# Side-chain substitutions in a minibinder against an alpha/beta hydrolase

An exposed β-strand flanked by nonpolar side chains poses a twofold chemical problem: a partner must satisfy the backbone's hydrogen-bonding groups while covering the greasy surface around them. Such a site was presented by an alpha/beta superfamily hydrolase from Streptosporangium sandarakinum, whose sequence here may represent one domain. All structures and binding outcomes were predicted from modeled complexes, and none was measured.

Target sequence: MPTGPRPCDVTFRNGEVTLAGSLTVPDRGGEAAGVVMVGGSGPSDRDNDIYFPPIRRHLADAGVAVLSYDKRGVGGSSGDWRDATIGDLAADAAAALDFLRARPGVRAGAVGLFGHSEGGWVVLRAAAVRDDLPWVVTNGCPGTTPAVQDVTP

Starting 78-residue minibinder: MRFIVVAFEDFAFLIPFDDGSSRRYILVYPGDEEALREALEDFEEVDELDPEIREALKSFRSIEEVYRNGNVTVIVFR

Predicted starting complex, target first:
């Protein structure tokens, strides 16, 4: 039988929106740091096409708890991403942050956000409104085109 | 302060593991300073990064620019 950490299906809420995702908490003696992963534009699910699974595995192998979730209106999540602003999506990411912080085995002060593409703006928006985020990482965040339309610090 | 560094080909996680830290870090991979100009309007470009952070990231990629506003540090990578 494998003895390593196993992902499990979870749900959490942002107001009326129910968000569904996958949570991996490493099997360690003590508290782990954590990462919430936020996917890109369109109907991105917890795997963000094919990009998130190997990243989640590598983080979990390094002893980091990982939460990734289906964008509102995608997969197991309720609501509708087509009606959502970057601010709405950032509030979803903040709800995911709070959920991960509350998990057994997770050090609440060591949880940050990772955003790919559109998800980069989502996590930057979350960092602008939340002063309790110790770190954020963006990868492939588009430059001028979407930023001119949607970026609000 | 202690850090967990998890590196990939194109980016790395720098995860502070210290409950008492008030410092916040934003790492941008790759950075587009033109696109970030409005978000960084209230930030000052600085020449210094904390030595422990520079050491933790020394073997990864060249840091292009560092910006600071209060306790928030933005590190932009090529």
């Amino acid at each position: 039988m494998p003895t390593g950490p196993r992902p499990c299906d979870v749900t959490f809420r942002n107001g009326e929106v129910t968000l569904a995702g996958s949570l991996t908490v490493p099997d360690r003696g003590g508290e782990a740091a954590g990462v919430v992963m936020v996917g890109g534009s369109g109907p991105s699910d917890r795997d963000n096409d094919i990009y998130f699974p190997p990243i989640r595995r590598h983080l979990a192998d390094a002893g980091v708890a990982v939460l990734s979730y289906d964008k509102r209106g995608v997969g197991g999540s309720s609501g509708d991403w087509r009606d959502a602003t970057i601010g709405d999506l950032a509030a979803d990411a903040a709800a995911a942050l709070d959920f991960l912080r509350a998990r057994p085995g997770v050090r609440a002060g060591a949880v940050g956000l990772f955003g790919h593409s559109e998800g980069g703006w989502v996590v930057l928006r979350a960092a602008a409104v939340r002063d309790d985020l110790p770190w954020v990482v963006t990868n492939g965040c588009p430059g001028t085109t979407p930023a001119v339309q949607d970026v609000t610090p | 302060m202690r850090f967990i560094v998890v590196a990939f080909e194109d980016f790395a996680f720098l995860i502070p593991f210290d409950d008492g830290s008030s410092r916040r870090y934003i790492l941008v991979y790759p950075g587009d300073e033109e696109a970030l100009r409005e978000a960084l309007e209230d930030f000052e470009e600085v020449d210094e990064l904390d030595p422990e952070i520079r050491e933790a990231l020394k073997s990864f990629r060249s840091i292009e620019e560092v910006y600071r506003n209060g306790n928030v540090t933005v590190i932009v990578f090529r």

A script chose the substitutions, all in the binder. Each candidate was built from and compared with the incumbent, the best design up to that point.

## 1. F8E/R24I

The model suggested that F8E/R24I left affinity far lower than before. No reliable pose emerged. Binder loop residue F8 had rested against target helix residues I55 and H58. R24, in the binder's third strand, had hydrogen-bonded to the target backbone at A127, R130 and L133 and lain against D131 and P134. Glutamate put charge on a largely nonpolar patch and isoleucine cannot donate side-chain hydrogen bonds, but their effects could not be separated.

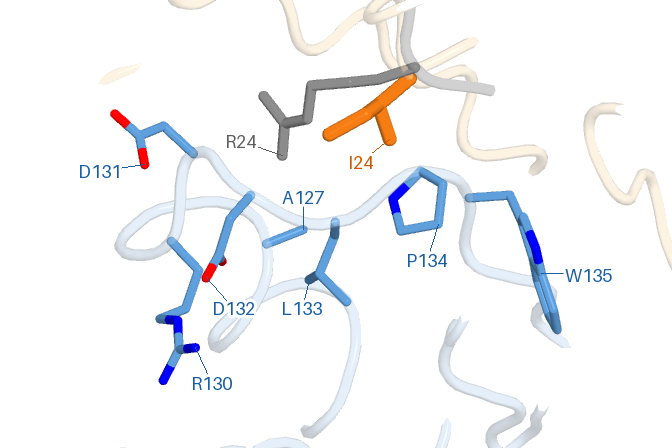
R24I near target A127, R130 and L133, with the old side chain gray, the new one orange and target residues blue. In every panel, a dashed line is a polar contact in that particular model; a bond that most other predictions lack is treated as absent in the text.

## 2. I26T

With I26T installed, the design was predicted to be a far inferior binder. I26, in the third strand, had met target helix residue L124, whereas the candidate could not be placed with confidence. Threonine keeps the β-branch but is smaller and carries a hydroxyl, which probably suited the leucine surface poorly.

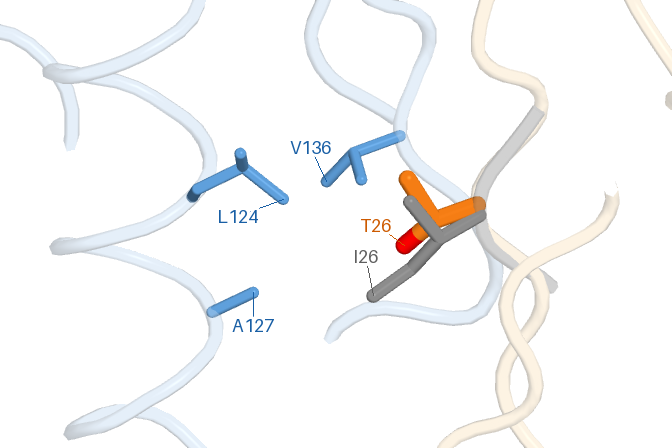
I26T beside target L124, A127 and V136.

## 3. P30K

When the binder took on P30K, its predicted engagement was enhanced, and this candidate became the incumbent. The loop proline had grazed target G140; lysine brushed N139, G140 and C141, and neighboring binder Y29 gained packing against N139. With no salt bridge apparent, the benefit may have come from freeing the backbone of proline's ring.

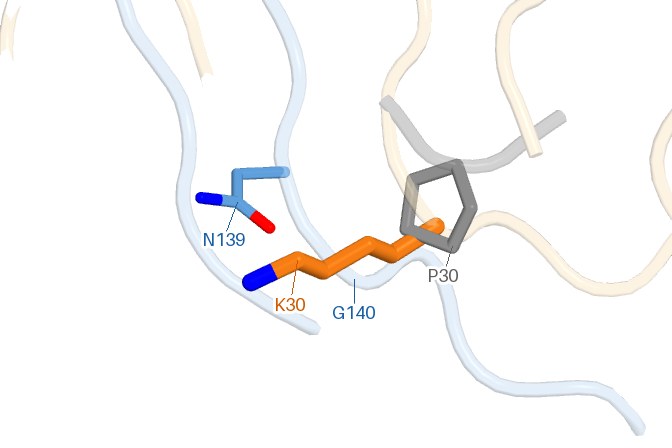
P30K beside target N139 and G140.

## 4. F8L

Making F8L sent computed binding sharply down. The model no longer settled on a pose. Leucine preserved nonpolar character, so the broad, flat ring of phenylalanine was probably what suited target I55 and H58.

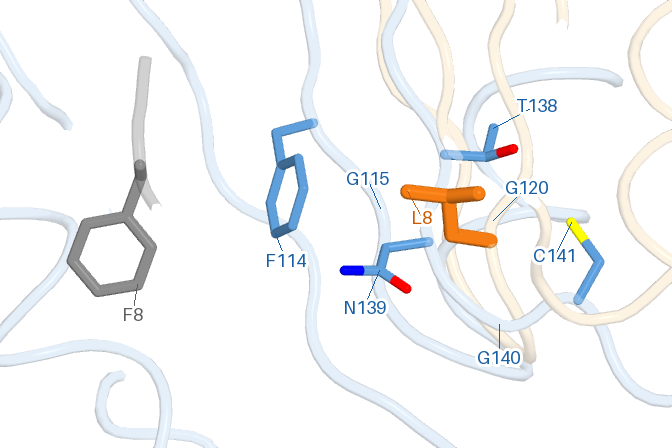
F8L overlaid on the incumbent's pose, with target F114, T138 and N139 among the residues drawn.

## 5. Y29E

The model indicated that Y29E lowered affinity. Y29, in the third strand, had packed against target V137 and N139 and paired its backbone with T138 and G140. Glutamate only skimmed N139 and G140. Binder V28 gained contact with target T138, but binder V6, A7 and D32 lost contacts with target A62, H58 and G143, respectively. A charge beside nonpolar V137 may have disturbed the strand pairing.

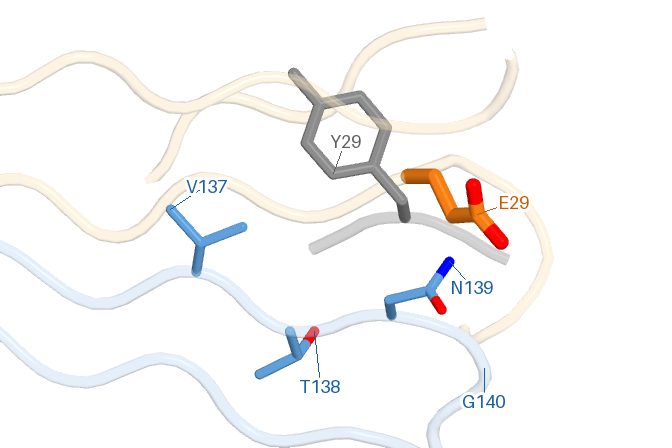
Y29E beside target V137 through G140.

## 6. F11L

With F11L in place, the design was expected to bind far more weakly. The loop phenylalanine had bridged target I55, F114 and N139; leucine kept F114 and N139 but lost I55. The smaller side chain apparently could not span the gap between the target's sheet and helix.

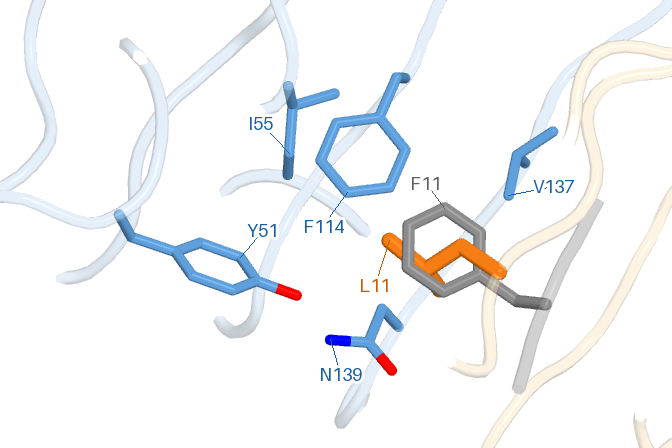
F11L among target Y51, I55, F114, V137 and N139.

## 7. F8E/E38P

Once the binder took on F8E/E38P, its modeled engagement was severely impaired. No dependable pose remained. Glutamate again displaced the ring that had covered target I55 and H58. Binder E38 had made no persistent target contact, but proline could have distorted its helix. Either substitution might have been responsible, although the result agreed with the sensitivity of position 8 seen in candidate 4.

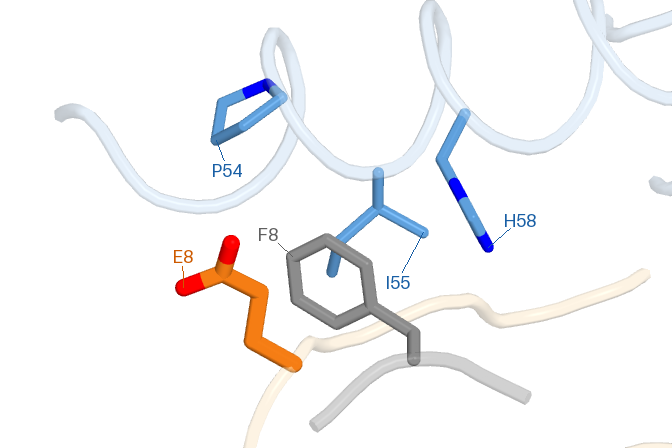
F8E overlaid on the incumbent's pose, near target P54, I55 and H58.

## 8. R24T

Introducing R24T made predicted binding drop steeply. The binder adopted a different pose, with threonine hydrogen-bonded to target N139 instead of arginine's partners A127, R130 and L133. Threonine was probably too short to reach those backbone groups, and its new bond did not compensate.

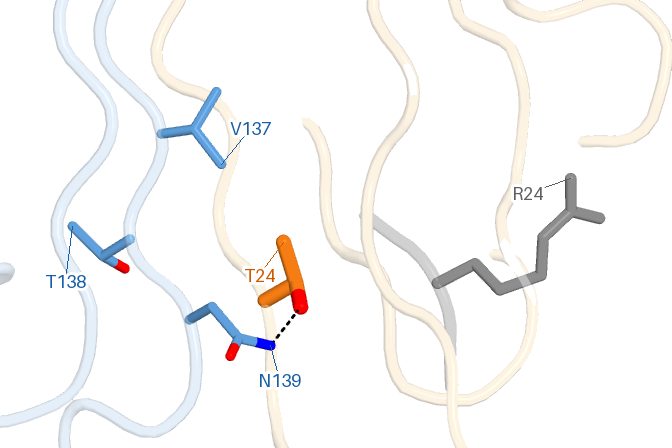
R24T near target V137, T138 and N139, with the incumbent overlaid on the candidate's pose.

## 9. D32S

The model suggested that D32S left affinity much reduced. Binder loop residue D32 had formed a backbone hydrogen bond with target C141 and lain against G143; serine held no lasting contact. Because serine has the same backbone groups, aspartate may have acted indirectly, by shaping the loop.

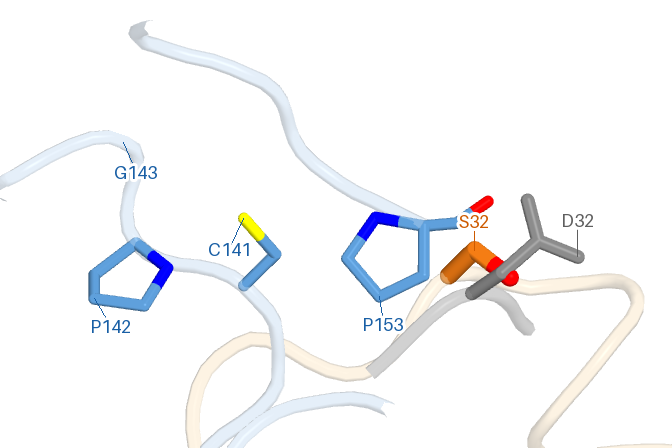
D32S beside target C141, P142 and G143.

## 10. P16V

With P16V installed, the design was predicted to be a superior binder and became the incumbent. Both residues, in the second strand, packed against target W135. Nearby, binder D18 gained packing and a backbone hydrogen bond with target G109, while binder R2 approached the like-charged target R107. Valine favors strands and restores the backbone NH that proline lacks, which may have positioned the following loop well enough to outweigh any repulsion.

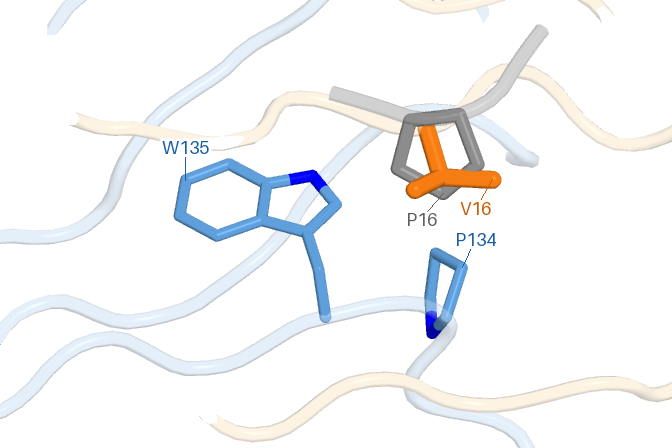
P16V beside target P134 and W135.

## 11. Y29I

When the binder took on Y29I, its computed engagement was greatly impaired. The model could not locate the binder reliably. Losing tyrosine's packing against target V137 and N139 may have destabilized the pairing with T138 and G140 in this background, though no trustworthy contacts were available to confirm it.

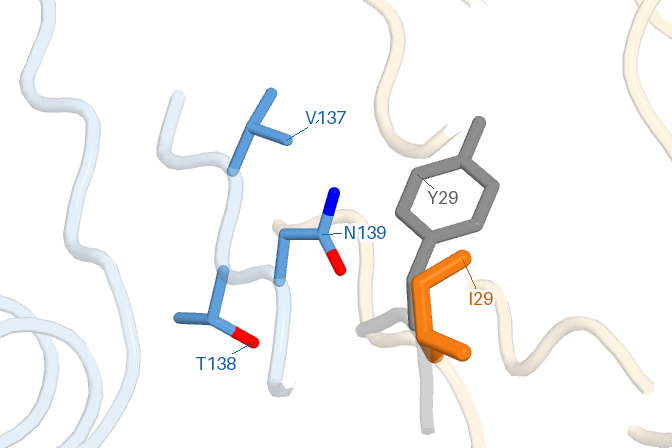
Y29I overlaid on the incumbent's pose, near target V137, T138 and N139.

## 12. F3Y

Making F3Y left predicted binding about where it was, and the incumbent stayed. Neither residue, in the first strand, steadily touched the target, which plausibly made the hydroxyl harmless. Binder helix residues A35 and A39 gained contacts with target G143 and W121, respectively, without evident benefit.

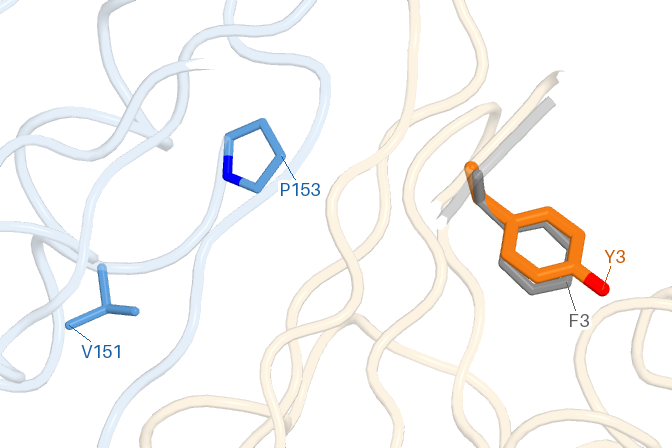
F3Y with target V151 and P153.

## 13. R24A

The model indicated that R24A left affinity far lower. No convincing pose was found. Alanine removed both the guanidinium group that bonded to the target backbone and the chain that lay against target D131 and P134. Together with R24T, this suggested a need for arginine's reach and hydrogen-bond donors.

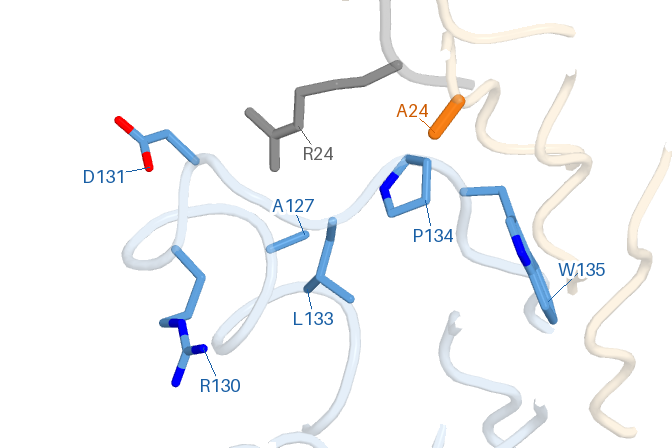
R24A overlaid on the incumbent's pose, near target A127, R130, D131, L133 and P134.

## 14. F13M/G31A

With F13M/G31A installed, the design was expected to be a stronger binder and became the incumbent. In the second strand, M13 retained phenylalanine's contacts with target V35, L59, F114 and V137 but gave up I55 and W135. Binder loop residue A31 grazed target C141, where glycine had made no stable contact. Binder F8 also gained target L59, and binder D32 gained target P142. Flexible methionine may have fitted the nonpolar pocket better, or alanine may have steadied the loop; neither was tested alone.

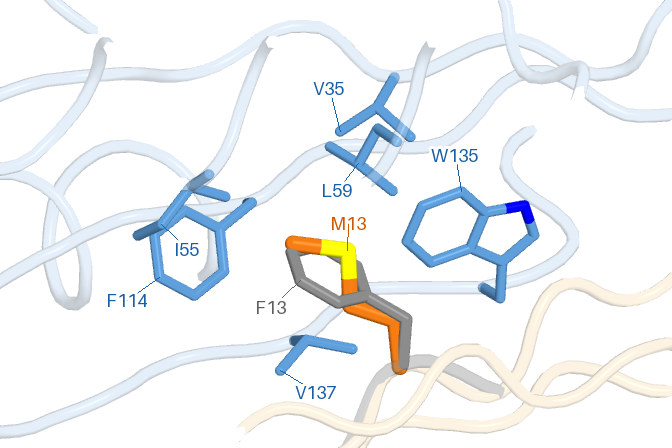
F13M among target V35, I55, L59, F114, W135 and V137.

## 15. A7P/Y29I

When the binder took on A7P/Y29I, its predicted engagement was roughly preserved, and neither substitution was carried forward. P7, in the first strand, kept alanine's backbone hydrogen bond to target H58. I29 kept the pairing with target T138 and G140 and the packing against N139, losing V137. Tyrosine was therefore not indispensable. The contrast with candidate 11 could have reflected A7P, the newly incorporated F13M/G31A, or both.

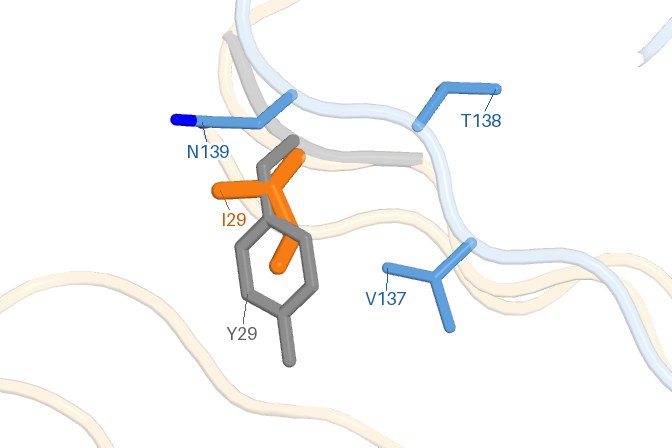
Y29I beside target V137, T138 and N139.

## 16. D18E

Introducing D18E sent modeled binding far down. The pose became uncertain. Binder loop residue D18 had packed against target G109 and bonded to it through the backbone. Glutamate kept the charge, so its extra length may have disrupted the loop, but the contacts did not explain so large an effect.

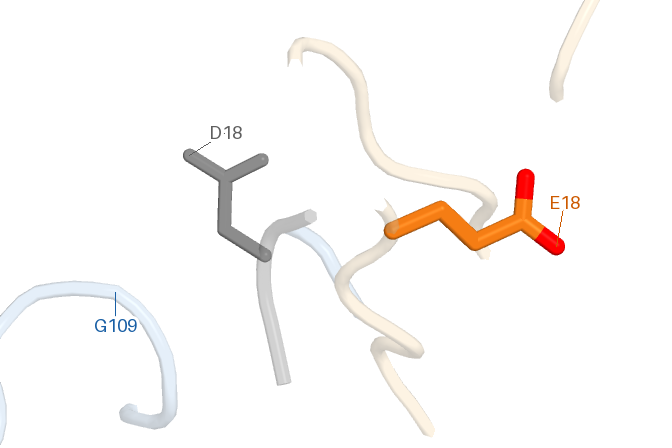
D18E overlaid on the incumbent's pose, near target G109.

## 17. I26N

The model suggested that I26N left affinity much lower than before. It yielded no credible pose. Isoleucine had packed against target L124 and V136, which offered asparagine's amide no side-chain hydrogen-bond partner. As with I26T, polarity seemed ill suited to this patch.

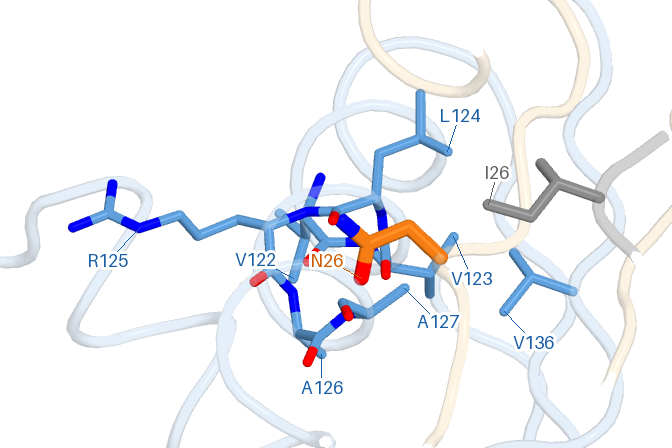
I26N overlaid on the incumbent's pose, near target L124, A127 and V136.

## The best design and the target's preferences

Candidate 14 was the best overall, carrying F13M/P16V/P30K/G31A relative to the start. It was predicted to bind far better than the starting design, through a confidently modeled interface.

Final sequence: MRFIVVAFEDFAMLIVFDDGSSRRYILVYKADEEALREALEDFEEVDELDPEIREALKSFRSIEEVYRNGNVTVIVFR

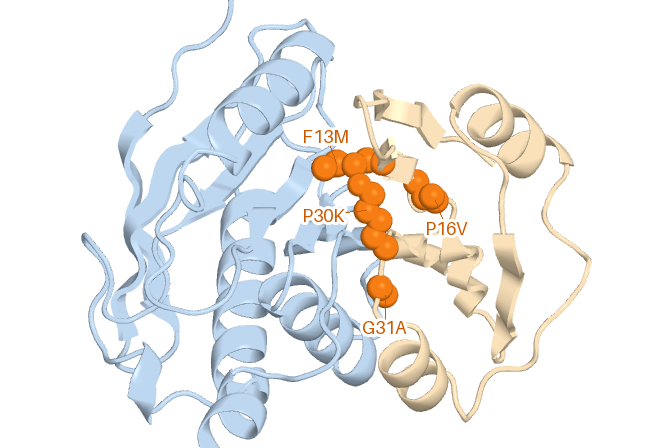
The whole final complex, with the target pale blue, the binder pale orange and side chains that differ from the start as orange spheres.

The predictions favored a binder that paired the backbones of Y25, L27 and Y29 with the target stretch from P134 to G140 and covered the nonpolar surfaces on either side. On one side, they favored phenylalanine at binder positions 8 and 11, against target I55 with H58 and F114, respectively, and a nonpolar residue at 13 near target V35 and L59. On the other, they favored nonpolar I26 against target L124 and V136, with the long R24 side chain donating hydrogen bonds to the target backbone.

At the margins, the models preferred valine at binder position 16 and lysine at 30 over proline, and aspartate at 18 and 32, beside target G109 and C141. Tyrosine was the safer choice at 29, where isoleucine's effect depended on context. The substitutions to avoid, by these predictions, were leucine at 8 or 11, short side chains at 24, polar ones at 26, glutamate at 18 or 29, and serine at 32.